Researcher: The target is a bacterial DUF2147 domain-containing protein: MKKLGLILALMAFSCVSYAQSITEGTWWNEEKTSRVQFYEQGGKMYGKIVWLSEPTENGKPKVDKNNPKEALKSKPLMGLVFLKGFEKDGEKSWEDGTIYDPRNGKTYSSEMTLVSADQLDVRGYIGISLIGRTSEFTRYKGN

The starting design is a 77-residue minibinder: QSFLFPFSFAGMSAEEFFEENEEYIEEALAKADAEERRVILALLELLRTNPRNFSDLDDISTEADIREWVLRKLRAQ

Backbone model:
């Protein structure tokens, strides 16, 4: 019984101990037109573009051309940190972050919820959280 | 291009908005004080009754802008 009890305890601990962080691997955006790498910095969560389905425009790398700051309009979209400053709130949620949309140059308040091991809901909203849209990010599996 | 986040309300139906945001609406109403609740309910009614109001949301950036927009719409009625 002691050896069986230890084996069961190790299996339970291993399942909890090896739950994947959102920073492991990369994530598809909902439309599978980009992949995002999450990382922690200063106790907060960030996300950057690491792959684009259409990385060029007119033969050149796509740039952040709609950025409200002129000096930033020539920076590449590849590597853009567009999810910023999220604070963890419980085991599966992050809040008080921002999401930047390079298509219109606007920044929105944002929160994220890990719905399953492979699905992260990323929400952008205006003012109060009910005025928003939710995008389903899915874990990239190497294909 | 929808390569990151499809954040636009233009063309959104009231049904799509309310289905997508059901839990967020419930949470907002549960946390709201009396004044916030009145603004939220007025906002939801404006969105339910006139789909053109969804296009206006794309131009709003802050909570203060939402409240001002709601009040402006109500005065125009």

How does it sit?

Modeller: All structures and binding effects here are computed predictions, not laboratory measurements. The binder's N-terminal loop lies across the target's strands and neighbouring loops, while its helices gather around the target loop from I126 to I131. Each variant is compared with the template, the best design so far.

Researcher: Does D to Y at position 59 disrupt association with the target?

Modeller: No, predicted association is essentially unaffected. Either side chain at this helix 3 position only grazes the target's K106. The starting design remains the template.

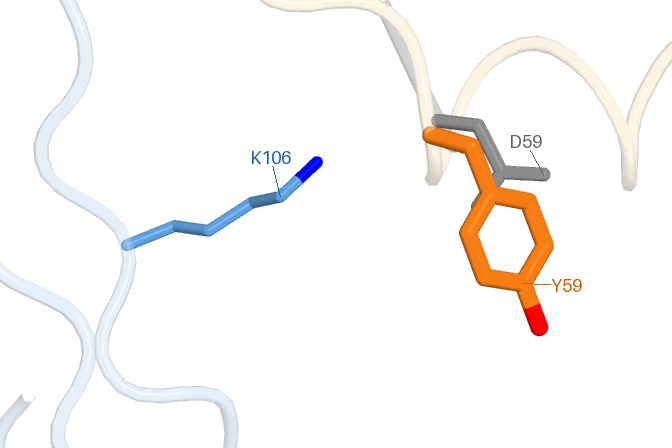
D to Y at binder position 59, near K106, with the old side chain gray, the new one orange and target residues blue. The close-ups each come from a single predicted structure, whose polar contacts are dashed; the text goes by what most predictions agree on, which may be fewer bonds.

Researcher: Following F to M at position 7 and A to N at position 28, how does binding compare?

Modeller: It is predicted to be far better, and this becomes the template. In the N-terminal loop, M7 keeps the phenylalanine's contacts with the target's Y108, G124, Y125 and R133 and adds I126, perhaps through its flexibility. In helix 1, N28 still meets the target's L130 and adds a hydrogen bond to S129. Either substitution could be responsible.

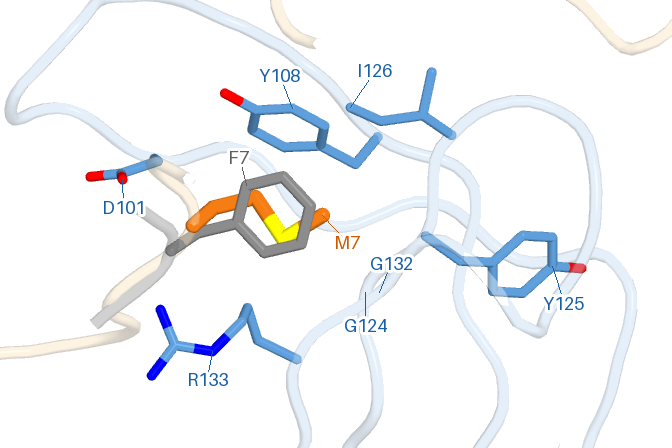
F to M at binder position 7, among the target's Y108, Y125, I126 and R133.

Researcher: Might I to V at position 25, L to I at position 43 and L to E at position 57 bind more poorly?

Modeller: Yes, far poorer binding is expected, with no reliable pose. In the template, these helical residues cover the target's L130 and I131. Putting a charge against I131 may be costly, but the substitutions cannot be separated.

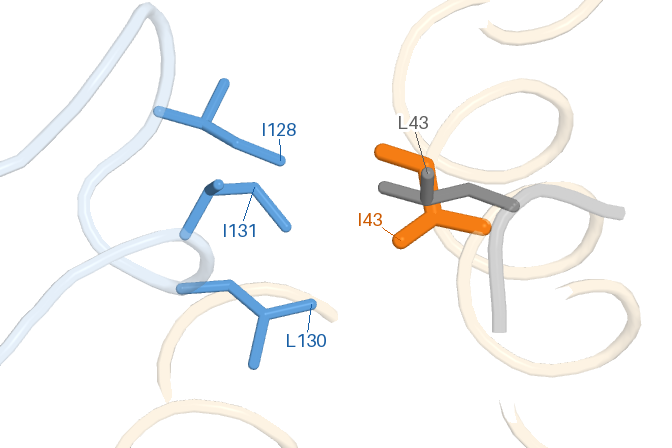
L to I at binder position 43, near the target's I128, L130 and I131.

Researcher: Could E to L at position 20 give a tighter hold?

Modeller: No, a looser hold is predicted. E20, in helix 1, forms a salt bridge with the target's R133 and a hydrogen bond to the T134 backbone. Leucine can form neither and makes no lasting contact, which probably explains the loss.

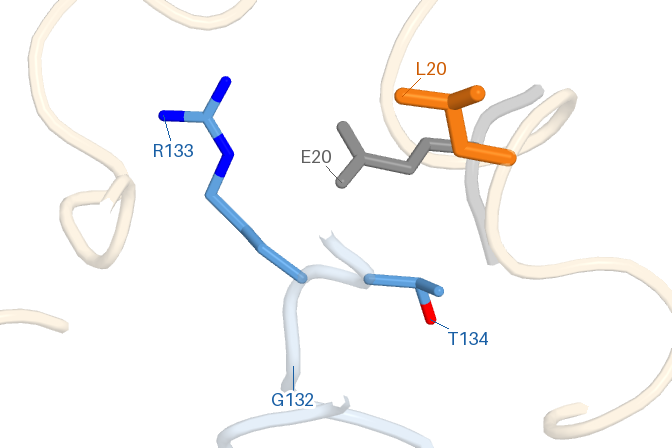
E to L at binder position 20, near the target's R133 and T134.

Researcher: Do F to W at position 3 and L to F at position 4 give the target a stronger partner?

Modeller: No, a weaker one in the model. In the N-terminal loop, W3 gains packing against the target's I49 and L52 but loses R103 and a backbone hydrogen bond to N29. F4 keeps the leucine's contacts and adds D101, while the binder's F5 loses the target's R123. The larger rings may shift the loop.

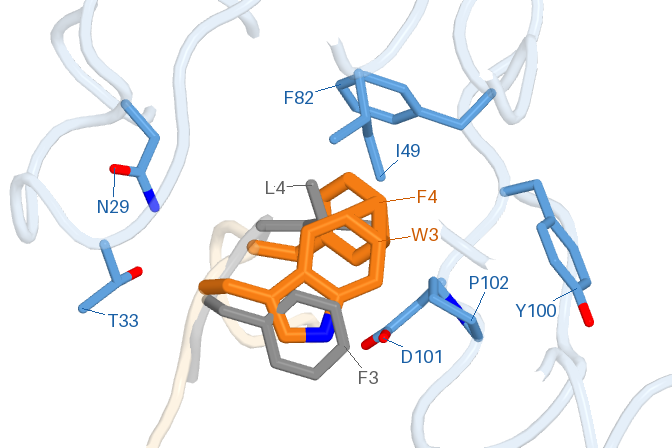
F to W at binder position 3 and L to F at position 4, near the target's N29, I49, F82 and P102.

Researcher: Does S to D at position 61 disrupt association?

Modeller: No, predicted association is about the same, so the template stays. Both versions of this loop residue merely brush the target's I126. The binder's T62 gains contacts with the target's T107 and Y108, while its E63 and I66 lose I128, possibly an even trade.

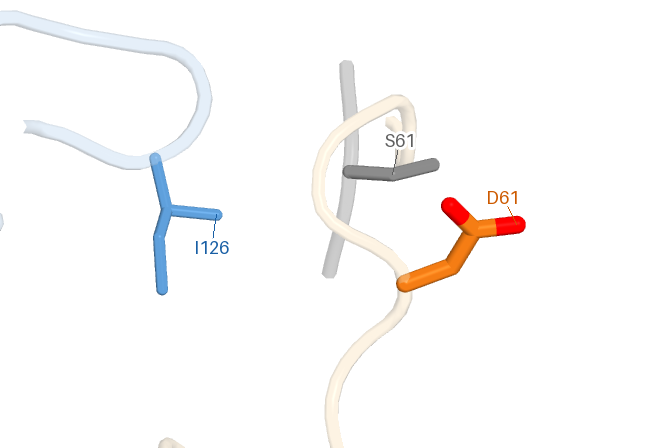
S to D at binder position 61, beside the target's I126.

Researcher: How does binding compare after D to P at position 58 and I to L at position 60?

Modeller: It is predicted to be far worse, and no dependable pose emerges. The backbone of D58, in helix 3, hydrogen-bonds to the target's K106, and the loop residue I60 rests on I126. Proline might distort the helix, though leucine's different shape could also matter.

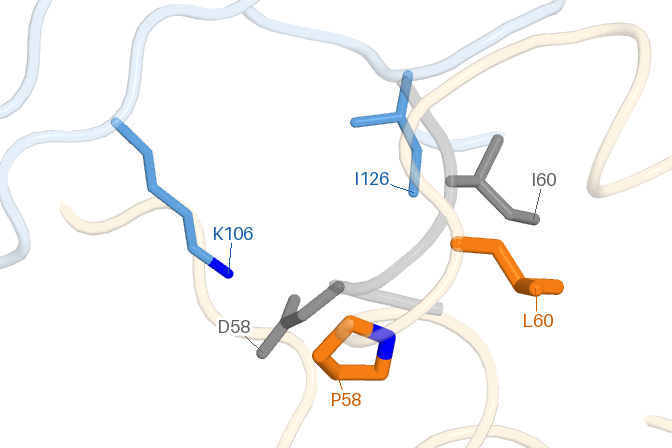
D to P at binder position 58 and I to L at position 60, near the target's K106 and I126.

Researcher: Might S to P at position 2, Y to W at position 24 and N to S at position 28 bind more poorly?

Modeller: Yes, poorer binding is expected. Near the N-terminus, P2 trades a backbone hydrogen bond to the target's T33 for packing on L52 and L77. In helix 1, W24 adds a hydrogen bond to the target's E111, while the shorter S28 loses the bond to S129 and hardly reaches L130. This variant alone cannot assign the blame.

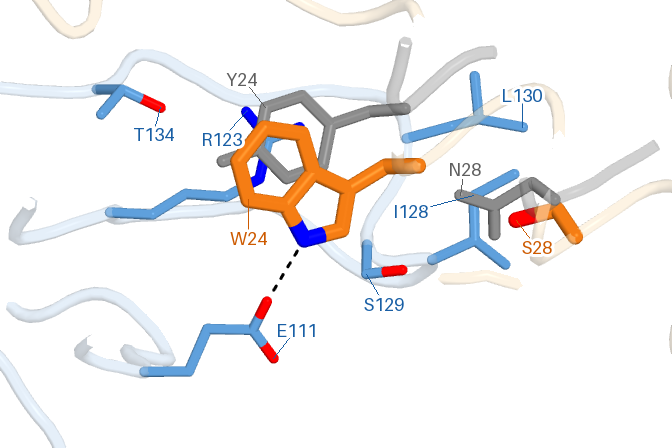
Y to W at binder position 24 and N to S at position 28, near the target's E111, R123, S129 and L130.

Researcher: Could P to N at position 6, K to A at position 31 and S to D at position 61 tighten the hold?

Modeller: Yes, a tighter hold is predicted, and all three enter the template. In the N-terminal loop, P6 only skims the target's R133, whereas N6 hydrogen-bonds to R103. Position 31, in helix 1, has no stable contact either way, and D61 alone was neutral. N6 is a plausible contributor, but is not isolated.

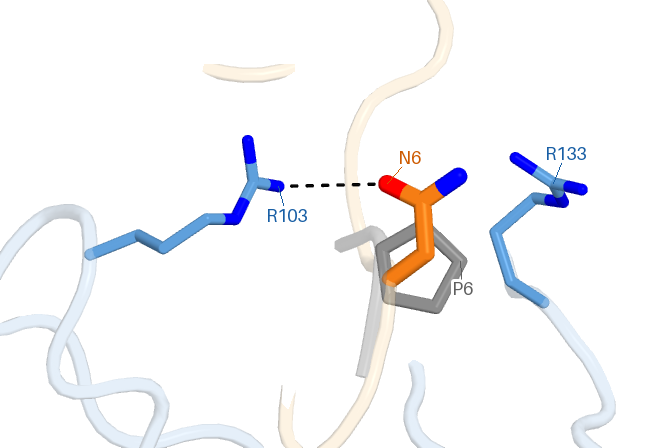
P to N at binder position 6, near the target's R103 and R133.

Researcher: Does F to T at position 17 make a stronger partner?

Modeller: No, a far weaker one is predicted. F17, in helix 1, only lightly touches the target's L130 and G132, and T17 just grazes I131. However, the binder's L43 and L57 both lose the target's I131, suggesting that the ring supports the helices around that loop.

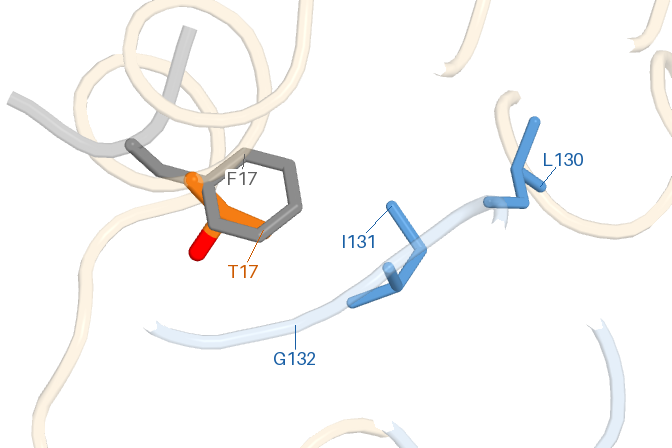
F to T at binder position 17, near the target's L130, I131 and G132.

Researcher: Do N to I at position 21 and L to F at position 57 disrupt association?

Modeller: Yes, severely in the prediction, which finds no convincing pose. Isoleucine in helix 1 cannot make the asparagine's hydrogen bond to the target's R123, and phenylalanine in helix 3 may crowd I131, where leucine fits. Either could account for it.

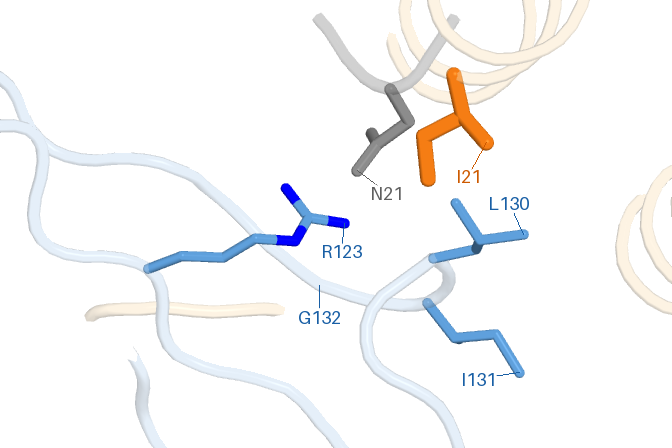
N to I at binder position 21, near the target's R123, L130 and I131.

Researcher: How does binding compare after Y to W at position 24 alone?

Modeller: It is predicted to be better, and W24 joins the template. Tryptophan keeps the tyrosine's packing on the target's R123, S129 and L130, and its ring NH can supply the new hydrogen bond to E111. The earlier loss with W24 therefore probably came from its companion substitutions, although the template has since changed.

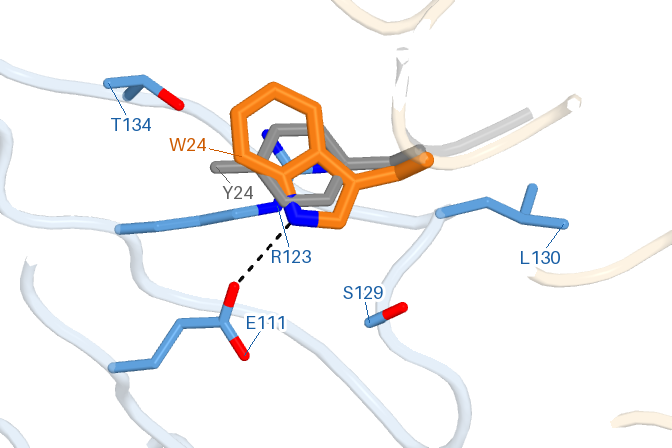
Y to W at binder position 24, near the target's E111, R123, S129 and L130.

Researcher: Might A to K at position 10 bind more poorly?

Modeller: Yes, far poorer binding is expected, and the pose becomes uncertain. A10, in the N-terminal loop, has no regular contact with the target, so the contacts do not explain this.

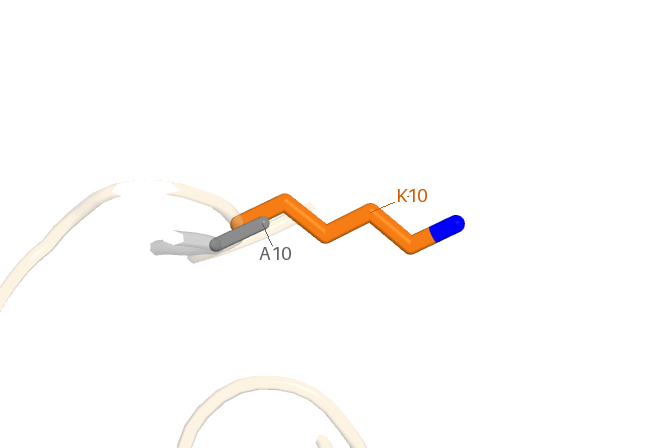
A to K at binder position 10, with the variant laid onto the earlier design's pose and no target residue close enough to draw.

Researcher: Could Q to G at position 1 and N to F at position 53 tighten the hold?

Modeller: No, the predicted hold stays similar, and neither is kept. The first residue hydrogen-bonds to the target's R103 through its backbone, which glycine does too. Position 53, in helix 3, stays out of steady contact.

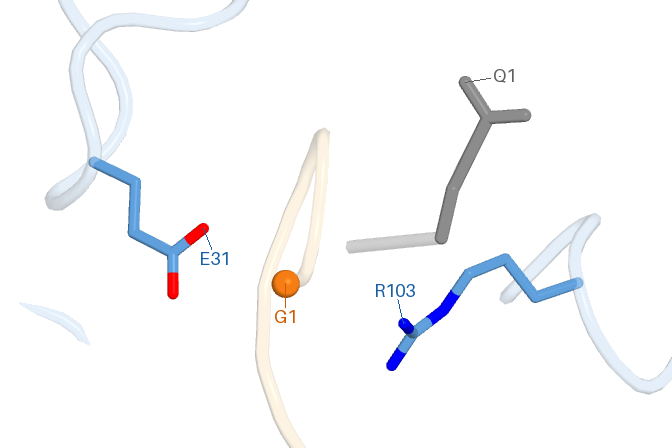
Q to G at binder position 1, near the target's E31 and R103, with the old binder laid onto the new pose.

Researcher: Does M to D at position 7 make a stronger partner?

Modeller: No, the model gives a far weaker one. Aspartate forms a salt bridge with the target's R103 but gives up all the methionine's packing, including Y108, Y125 and I126. The binder's F5 also loses the target's F82 and Y100. This site appears to need a sizeable nonpolar side chain.

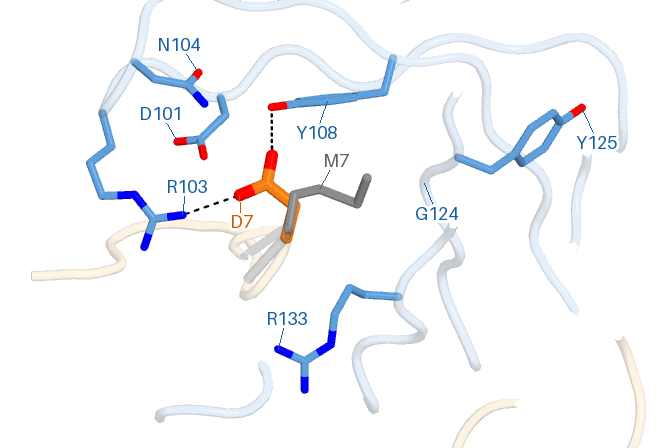
M to D at binder position 7, near the target's R103, Y108, Y125 and R133.

Researcher: Does I to H at position 25 disrupt association?

Modeller: Yes, predicted association is greatly disrupted. In this template, I25 in helix 1 scarcely meets the target's L130, while histidine packs against it and hydrogen-bonds to its backbone. Yet the binder's F5 loses the target's F82, Y100 and Y108. Accommodating the polar ring may shift the binder at a cost elsewhere.

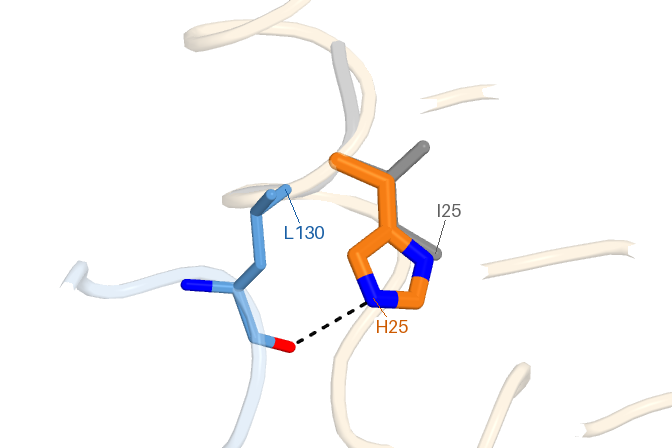
I to H at binder position 25, beside the target's L130.

Researcher: How does binding compare after S to P at position 2 and E to K at position 36?

Modeller: It is predicted to be comparable, so the template stays. P2 again gives up the bond to the target's T33, here packing on L52, L77 and P102. K36, in helix 2, just reaches the target's I128, where glutamate had no steady contact. This tolerance of P2 points, tentatively, to S28 in the earlier loss.

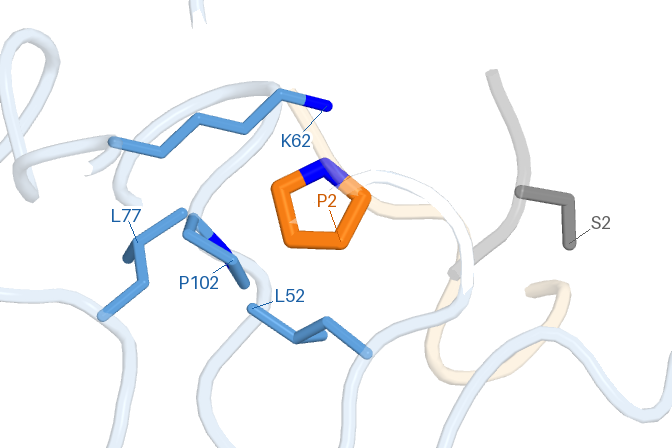
S to P at binder position 2, near the target's L52, L77 and P102, with the old binder laid onto the new pose.

Researcher: Might F to N at position 3, N to E at position 6 and M to D at position 7 bind more poorly?

Modeller: Yes, far poorer binding is expected. In the N-terminal loop, N3 loses the target's L77 and P102. E6 comes close to the like-charged E31 of the target, and D7 swaps its packing for a salt bridge, this time with R133. D7 alone is already very damaging, so the others' share is unclear.

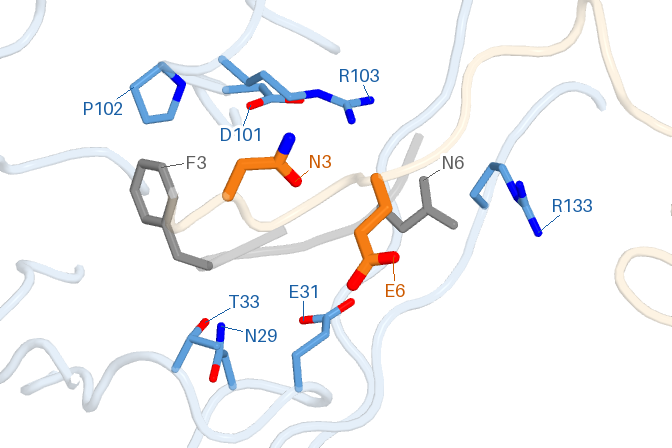
F to N at binder position 3 and N to E at position 6, near the target's E31, P102 and R103.

Researcher: Could F to S at position 3 and N to Q at position 28 tighten the hold?

Modeller: No, a far looser hold is predicted. S3 still makes backbone hydrogen bonds but loses the ring's packing on the target's L77, P102 and R103, and the binder's F5 loses the target's F82, Y100 and D101. Q28 preserves the asparagine's contacts with S129 and L130, making position 3 the likelier, though unproven, cause.

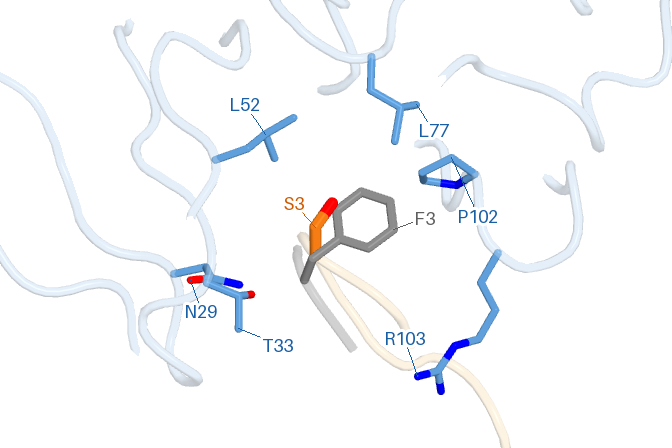
F to S at binder position 3, near the target's L77, P102 and R103.

Researcher: Which design is best overall?

Modeller: The template carrying N6, M7, W24, N28, A31 and D61, which is predicted to bind far better than the start, with a confidently modelled interface: QSFLFNMSFAGMSAEEFFEENEEWIEENLAAADAEERRVILALLELLRTNPRNFSDLDDIDTEADIREWVLRKLRAQ

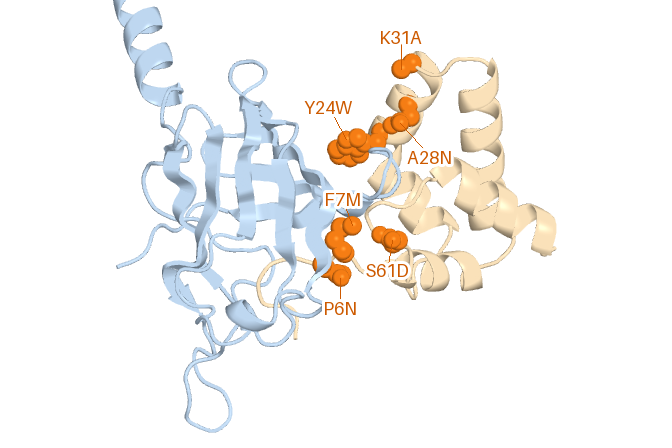
The final complex, with the target pale blue, the binder pale orange and side chains that differ from the start as orange spheres.

Researcher: What does this target want from a binder?

Modeller: The predictions favor an N-terminal loop that combines backbone hydrogen bonds with nonpolar packing. That means binder F3 against the target's L77 and P102, L4 against I49 and F82, F5 against F82 and Y100, and M7 against Y108, Y125 and I126.

They also favor hydrophobic cover for the target's I126 to I131 loop, from binder F17, I40, L43, L57, I60 and I66. Around that cover, helix 1 supplies matched polar groups: an acid at position 20 for the target's R133, an amide at 21 for R123, tryptophan at 24 for E111 and an amide at 28 for S129.

They disfavor aspartate at binder position 7, lysine at 10, threonine at 17, leucine at 20 and histidine at 25. Combinations that change F3 or L57, or put proline at 58, also fare badly, though those substitutions are never isolated. A new salt bridge or hydrogen bond is not favored when it costs the packing of the N-terminal loop.